# Reshaping a nanobody's interface with HPr

Target, the phosphocarrier protein HPr from Bacillota: MVEFTTTVGFEEGLHARPAAELVKVCQKALADIKIIKDDLEVNPKSILGILTLGAAHGDKIRILVNGSDENDVAKNLKAFFNK

Starting nanobody: QVQLVESGGGSVQAGGSLRLSCAASGTIGDFDVVGWFRQAPGKEREGVAALFIEDGITYYADSVKGRFTVSLDNAKNTVYLQMNSLKPEDTALYYCAAFAHDPGRGGSYRLSIYWGQGTQVTVSA

Predicted structure:
């Protein structure tokens, strides 16, 4: 399992376009993924999960990746959030 | 302020159909995403269906794909969820939701989520 923290850098937050792009990245993964903000945990393979997180610009989120491709998935997610 | 009011819930037998309605008090076309969530007793709220206003693209939970259809009538400010081939596991309180950025605040956008009160759907075996 890989765990890391990142900051939402998108000015619109994890909403609309960034959310749609994030779900595409997550849906390619074989690994299970969780995104946590405060005490709220969502499955980012669901666009509705991402949207309900309510993650705004500057929010810190914690990401957990668990599966056979967890290292590649974590690398891609770090790159996604560091744009 | 935006208010969302669901209707159309009820009891049906497995294999039946229901159409849920969600009436908005504001201009629903001003949102980024509208959709439906559900929550069964003792379970977490889960997303069911979403419609992106800009391009009309829809998303569905795997458990409802092919059975549920989300749609929007801008003239009536109403979001619909057509539910076909209903199963007992579809029993839940169904919520309409609308998602937007808060406009006009420089430098820092806020994500706004508006929820309805919910309408009960019960599917008997």
């Amino acid at each position: 399992m890989v765990e890391f923290t990142t900051t939402v850098g998108f000015e619109e937050g994890l909403h609309a376009r960034p959310a749609a792009e994030l779900v595409k990245v997550c849906q390619k993964a074989l690994a299970d993924i969780k995104i946590i903000k405060d005490d709220l945990e969502v499955n980012p393979k669901s666009i509705l999960g991402i949207l309900t997180l309510g993650a705004a610009h500057g929010d810190k989120i914690r990401i957990l990746v668990n599966g056979s491709d967890e290292n590649d998935v974590a690398k891609n997610l770090k790159a996604f959030f560091n744009k | 302020q935006v208010q969302l009011v669901e209707s159309g819930g009820g009891s049906v037998q497995a294999g039946g159909s229901l159409r849920l309605s969600c009436a908005a008090s504001g201009t629903i076309g001003d949102f980024d995403v509208v959709g439906w969530f559900r929550q069964a007793p003792g379970k977490e709220r889960e997303g069911v269906a979403a419609l992106f206003i800009e391009d009309g693209i829809t998303y569905y939970a795997d458990s409802v794909k092919g059975r549920f259809t989300v749609s929007l009538d801008n003239a009536k400010n109403t979001v619909y969820l057509q539910m076909n081939s209903l199963k007992p596991e579809d029993t839940a309180l169904y919520y309409c939701a609308a998602f937007a950025h808060d406009p006009g605040r420089g430098g820092s956008y806020r994500l706004s989520i508006y929820w309805g009160q919910g309408t009960q759907v019960t599917v008997s075996a």

The site on HPr combined a hydrophobic helical patch (I47, L48, L51, T52) with a more polar region around H15. Numbering is sequential along each chain and follows no antibody scheme.

All structures were predicted, and changes in binding were computed from them rather than measured. Each round made substitutions in the template, meaning the best design so far.

## Round 1: D32F+D55Q+H101S

Binder D32 hydrogen-bonded to target H15, H101 rested against the same histidine, and D55 had no steady partner. The model suggested that these substitutions hindered recognition. It could not place the variant reliably, but phenylalanine's inability to replace the aspartate's hydrogen bond may have contributed.

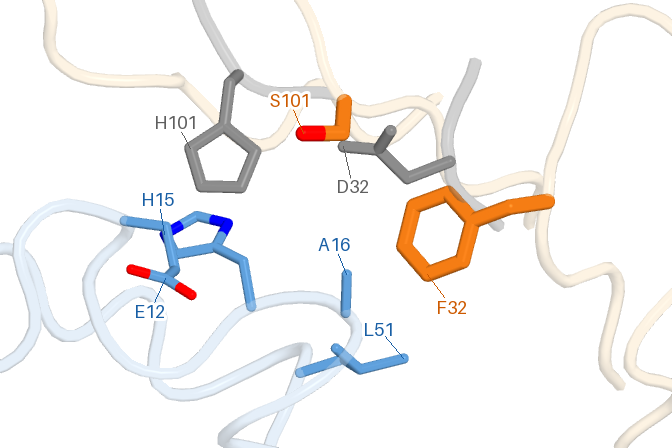
D32F and H101S near target E12, H15, A16 and L51, with old side chains gray, new ones orange and target residues blue. Dashes in these pictures mark polar contacts in a single prediction; a bond that most other predictions lack is treated as absent in the text.

## Round 2: E54R+Y59D+A100L

Binder Y59 lay against target I47, A100 grazed target H15, and E54 made no lasting contact. With the substitutions in place, predicted engagement was worse than the template's. No dependable pose emerged, though a charged aspartate would plausibly be a poor neighbor for an isoleucine.

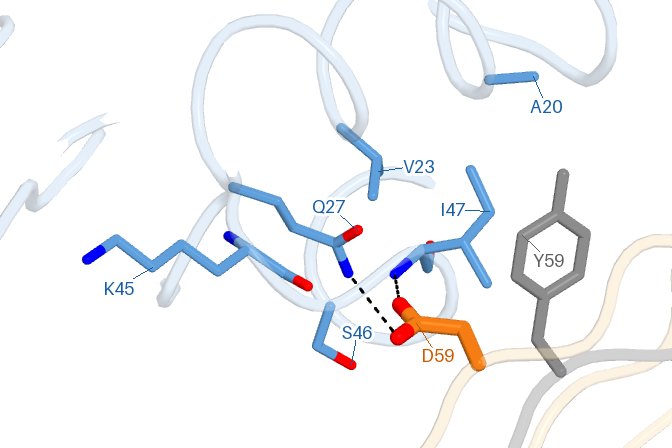
Y59D near target A20, S46 and I47.

## Round 3: A50Y

This substitution enlarged a CDR2 alanine that touched target L48. The predicted grip loosened. The binding geometry became uncertain, perhaps because a tyrosine ring could not fit where a methyl group had.

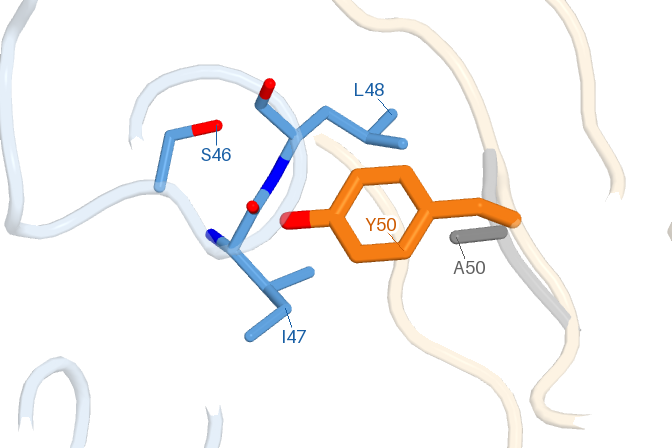
A50Y laid onto the earlier design's pose, beside target S46, I47 and L48.

## Round 4: D55S+F99Q+L111F

Binder F99 leaned on target L51, L111 met target H15 and G54, and D55 had no steady partner. The model suggested that recognition was severely hindered. It offered no trustworthy pose. A polar amide facing leucine, or a rigid ring at binder position 111, could have been responsible.

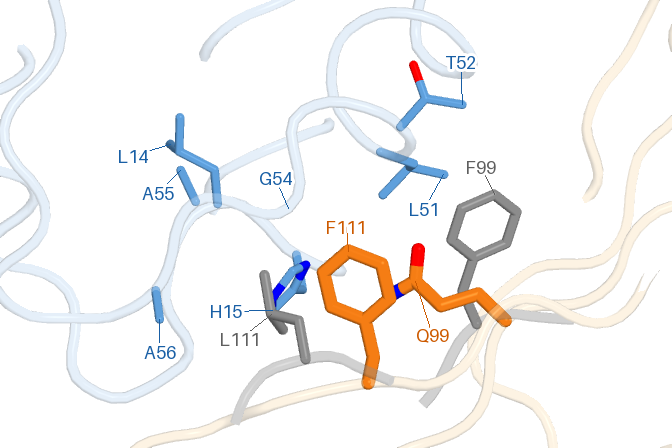
L111F and F99Q near target H15, L51 and G54.

## Round 5: V33T+F99S+L111P

Binder V33 and F99 both touched target L51, while L111 met target H15 and G54. HPr was predicted to be engaged less well than by the template. The new contacts were unresolved, but trading hydrophobic side chains for small hydroxyl-bearing ones probably left target L51 poorly covered.

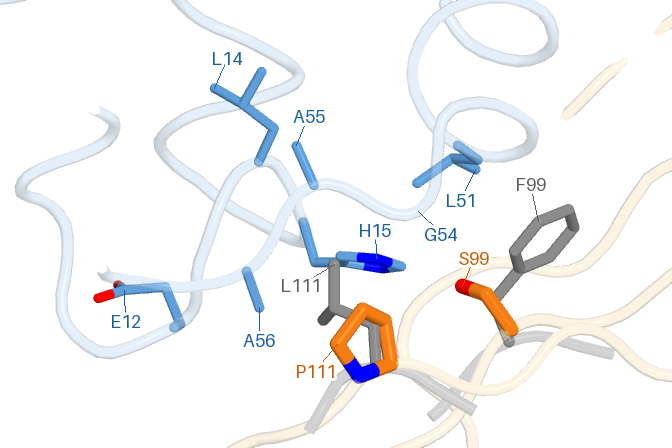
L111P and F99S near target H15, L51 and G54.

## Round 6: Y59M+H101S+I113N

The binder was altered at residues touching target I47, H15 and T52, respectively. Its predicted grip stayed about the same, and the template was kept. M59 and S101 retained their partners, while N113 lost target T52. This tolerance hinted that H101S was not the main problem in round 1.

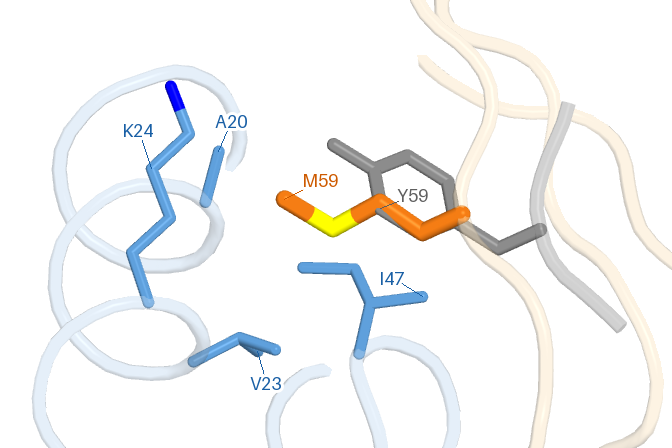
Y59M near target A20, V23, K24 and I47.

## Round 7: Y59F

This substitution removed the hydroxyl from the binder tyrosine beside target I47. The model suggested little effect on recognition, so the starting design remained the template. F59 kept the contact, implying that the hydroxyl added little.

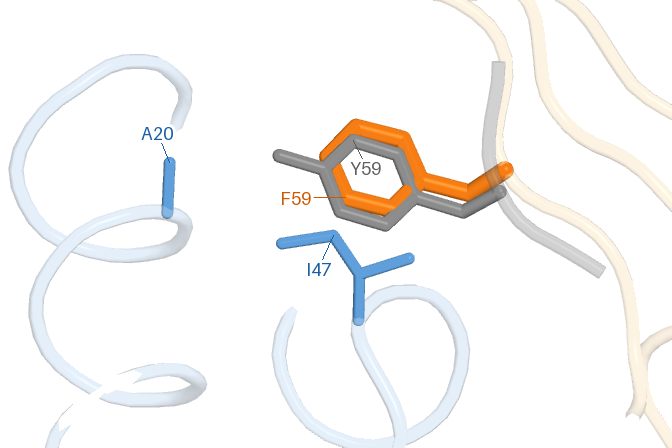
Y59F beside target A20 and I47.

## Round 8: F99L

Binder F99, in CDR3, rested on target L51. With leucine in its place, predicted engagement fell below the template's. The variant could not be positioned with confidence. Since leucine is also hydrophobic, the ring's size or flat shape probably mattered.

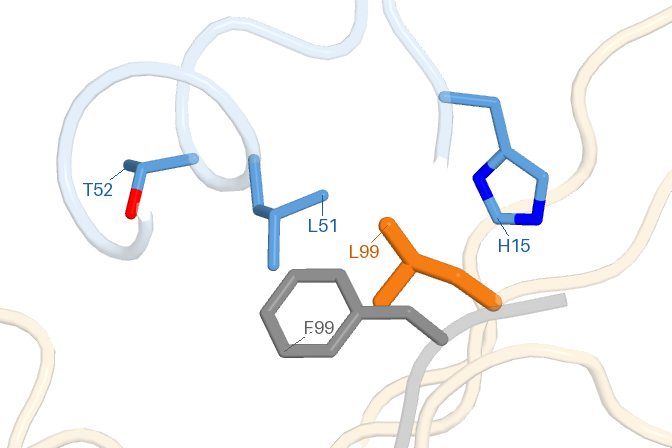
F99L near target H15, L51 and T52.

## Round 9: F52L+Y59W+H101N

Binder F52 touched target A16 and I47, Y59 shared that isoleucine, and H101 met target H15. The substitutions tightened the predicted grip, and this variant became the template.

W59 spread across target S46, I47 and L48 and hydrogen-bonded to the backbone of K45. L52 kept only target I47, N101 stayed against target H15, and binder F99 gained target L48. Tryptophan's broad ring likely covered the hydrophobic patch more fully, although its contribution was not isolated.

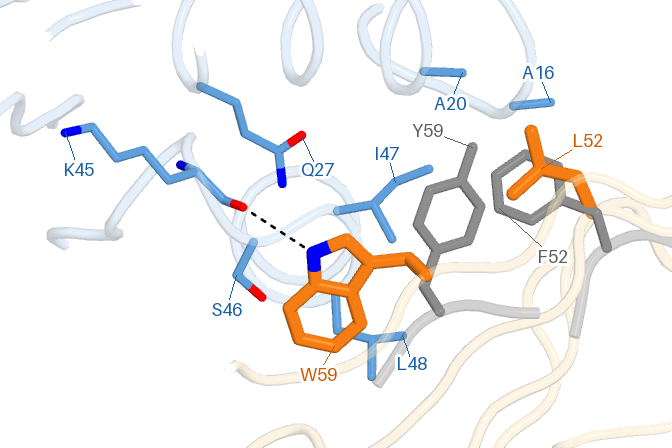
Y59W and F52L near target A16, K45, S46, I47 and L48.

## Round 10: V33L

Binder V33, in CDR1, sat against target L51. With V33L in place, modelled engagement was worse than the template's. Leucine additionally reached target I47, but binder L52 lost that residue, and binder D32 lost its hydrogen bond and packing with target H15. The extra bulk seemed to displace useful neighbors.

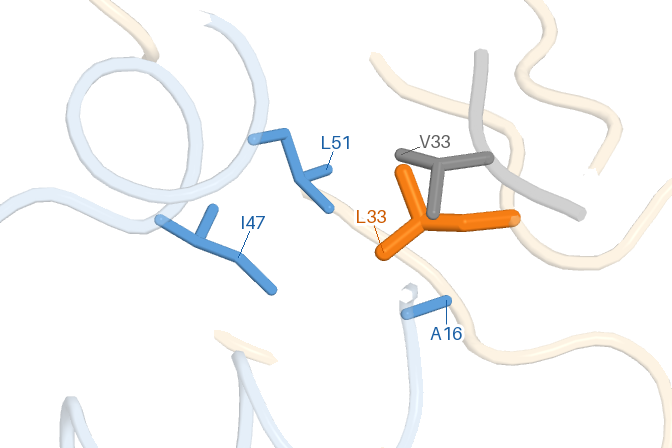
V33L near target A16, I47 and L51.

## Round 11: D32V+F99M+I113H

Binder D32 hydrogen-bonded to target H15, F99 spanned target L48, L51 and T52, and I113 touched that same threonine. The predicted grip loosened greatly. No reliable pose was found, but removing both a hydrogen-bonding group and the aromatic ring may have undermined both parts of the site.

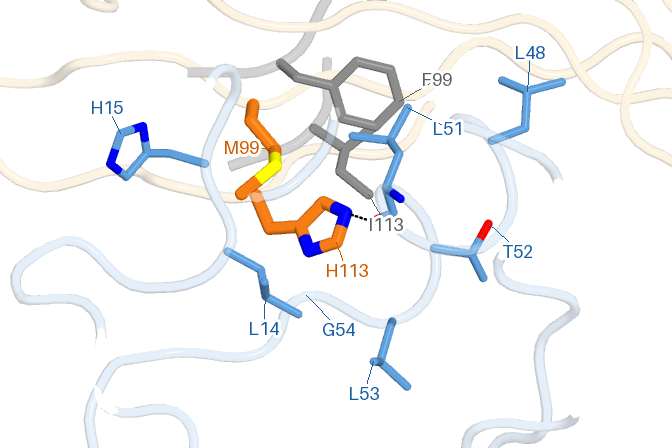
F99M and I113H near target L48, L51 and T52.

## Round 12: V33E+F99T+I113F

The original residues all faced the target helix: V33 at L51, F99 at L48, L51 and T52, and I113 at T52. The model suggested a large loss of recognition. The arrangement was uncertain, though a charge beside leucine and the loss of the F99 ring were both plausible costs.

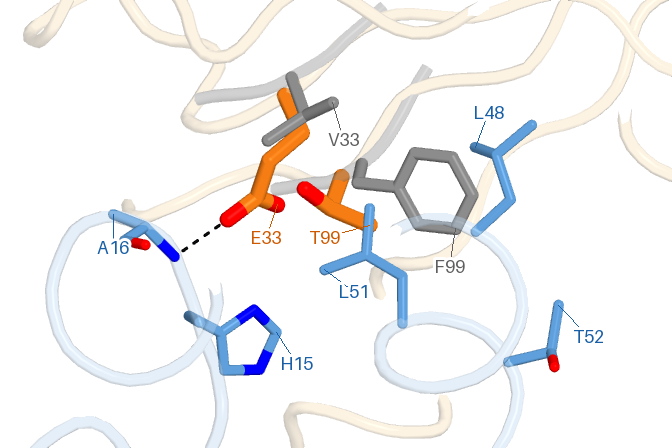
V33E and F99T near target L48, L51 and T52.

## Round 13: D32E

Binder D32 lay against target H15 and hydrogen-bonded to it. With glutamate there, HPr was predicted to be engaged better, and the substitution joined the template.

E32 kept those contacts and also reached target A16, touching it and hydrogen-bonding to its backbone. The extra methylene probably gave the same charge a more useful reach. Elsewhere, binder Y109 gained target E12, and binder R110 met target A56 and formed a salt bridge with D59. Binder N101 left target H15, and binder D55 lost a salt bridge to target R17.

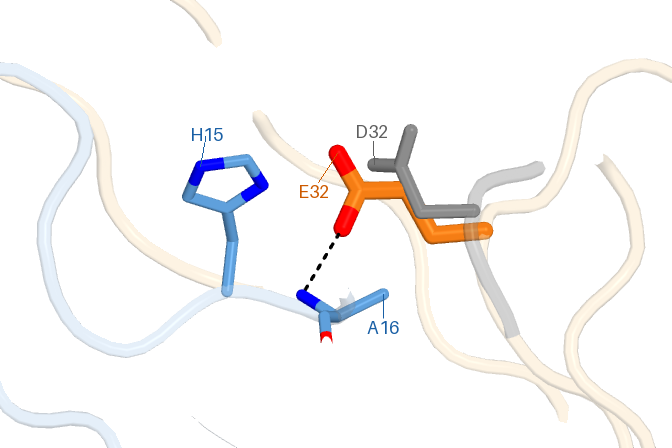
D32E beside target H15 and A16.

## Round 14: S108I

The binder was altered at a CDR3 serine with no steady target contact. Its predicted grip tightened, and S108I was carried forward. I108 only brushed target A56 and H57, but binder L52 gained target A16, while N101 returned to target H15 and hydrogen-bonded to the backbone of E12. The benefit may have been indirect, through the way the loop settled.

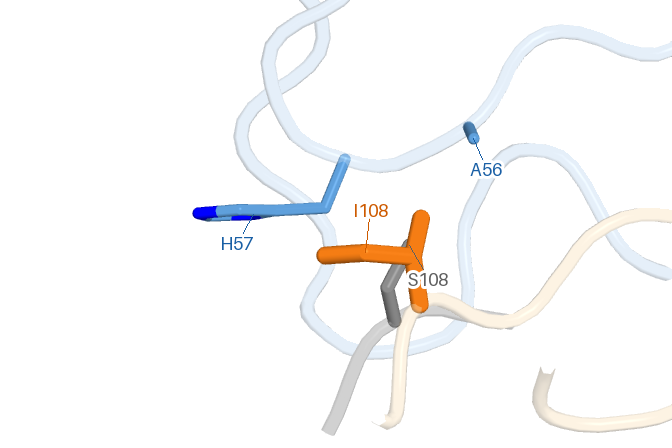
S108I near target A56 and H57.

## Round 15: G29S+A100R+P103R

None of these binder residues, in CDR1 and CDR3, touched HPr consistently. The model suggested that the substitutions enhanced recognition, and all entered the template. The new side chains made no steady contacts either, so the contacts did not explain the gain.

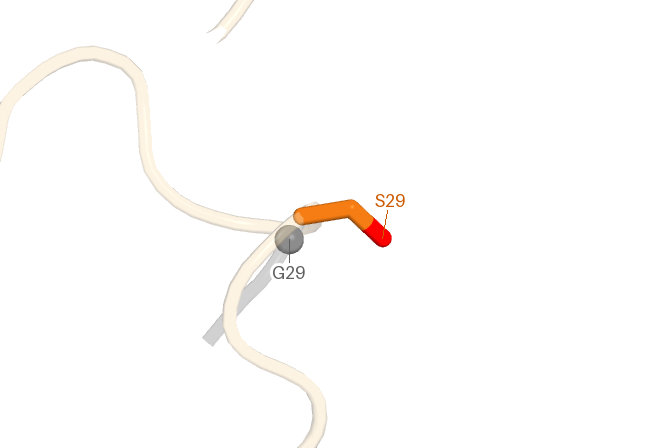
G29S, with no target residue close enough to draw.

## Round 16: I53L

Binder I53, in CDR2, had no regular partner on HPr. With leucine there, predicted engagement roughly matched the template's, and the substitution was not kept. L53 also stayed clear of the target, which probably explained the tolerance, although binder L52 lost target A16.

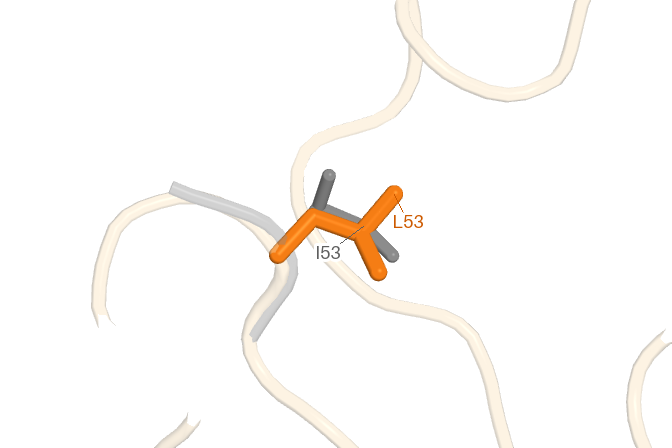
I53L, with no target residue close enough to draw.

## Round 17: E54Y+W59Y+I113N

Binder W59 covered target S46, I47 and L48, I113 touched target T52, and E54 had no steady partner. The substitutions sharply loosened the predicted grip.

Y54 gained target R17, but Y59 reached only target I47 and N113 lost target T52. Binder L52 and F99 also lost target A16 and L48, respectively. Thinner coverage of the helix was a likely cause. I113N had been tolerated in round 6, which cast suspicion on W59Y or on the combination.

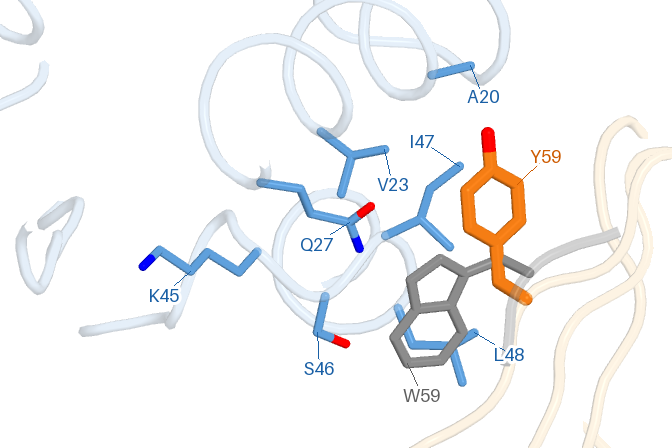
W59Y near target K45, S46, I47 and L48.

## What the predictions favor

The best design came from round 15 and carried G29S+D32E+F52L+Y59W+A100R+H101N+P103R+S108I. Its interface was modelled with confidence, and its predicted binding was far better than the starting nanobody's.

Final sequence: QVQLVESGGGSVQAGGSLRLSCAASGTISDFEVVGWFRQAPGKEREGVAALLIEDGITWYADSVKGRFTVSLDNAKNTVYLQMNSLKPEDTALYYCAAFRNDRGRGGIYRLSIYWGQGTQVTVSA

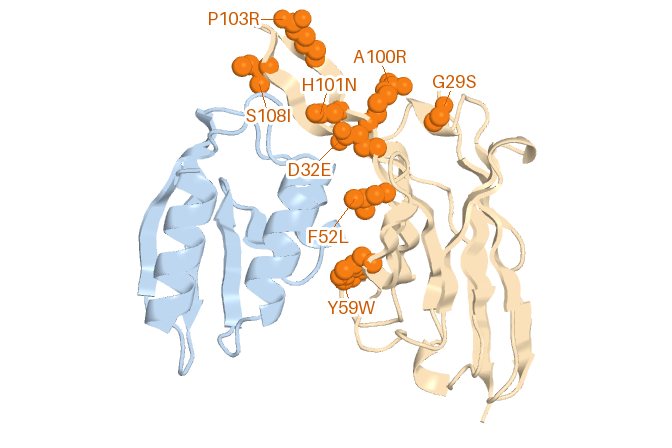
The whole final complex, with HPr pale blue, the binder pale orange and side chains that differ from the start as orange spheres.

The predictions favor broad hydrophobic coverage of the HPr helix from I47 to T52, with tryptophan at binder position 59 and phenylalanine at 99, supported by F37, L111 and I113. Binder positions 33 and 50 appear to need compact side chains such as valine and alanine.

Around target H15 and A16, they favor glutamate at binder position 32. Binder N101 and R110 add polar contacts to the backbone of target E12 and to target D59, and isoleucine is preferred over serine at binder position 108.

They argue against replacing F99 or enlarging binder residues 33 and 50. Less certainly, since these came only in combinations, they also disfavor acidic residues facing the hydrophobic helix and nonpolar residues at binder position 32.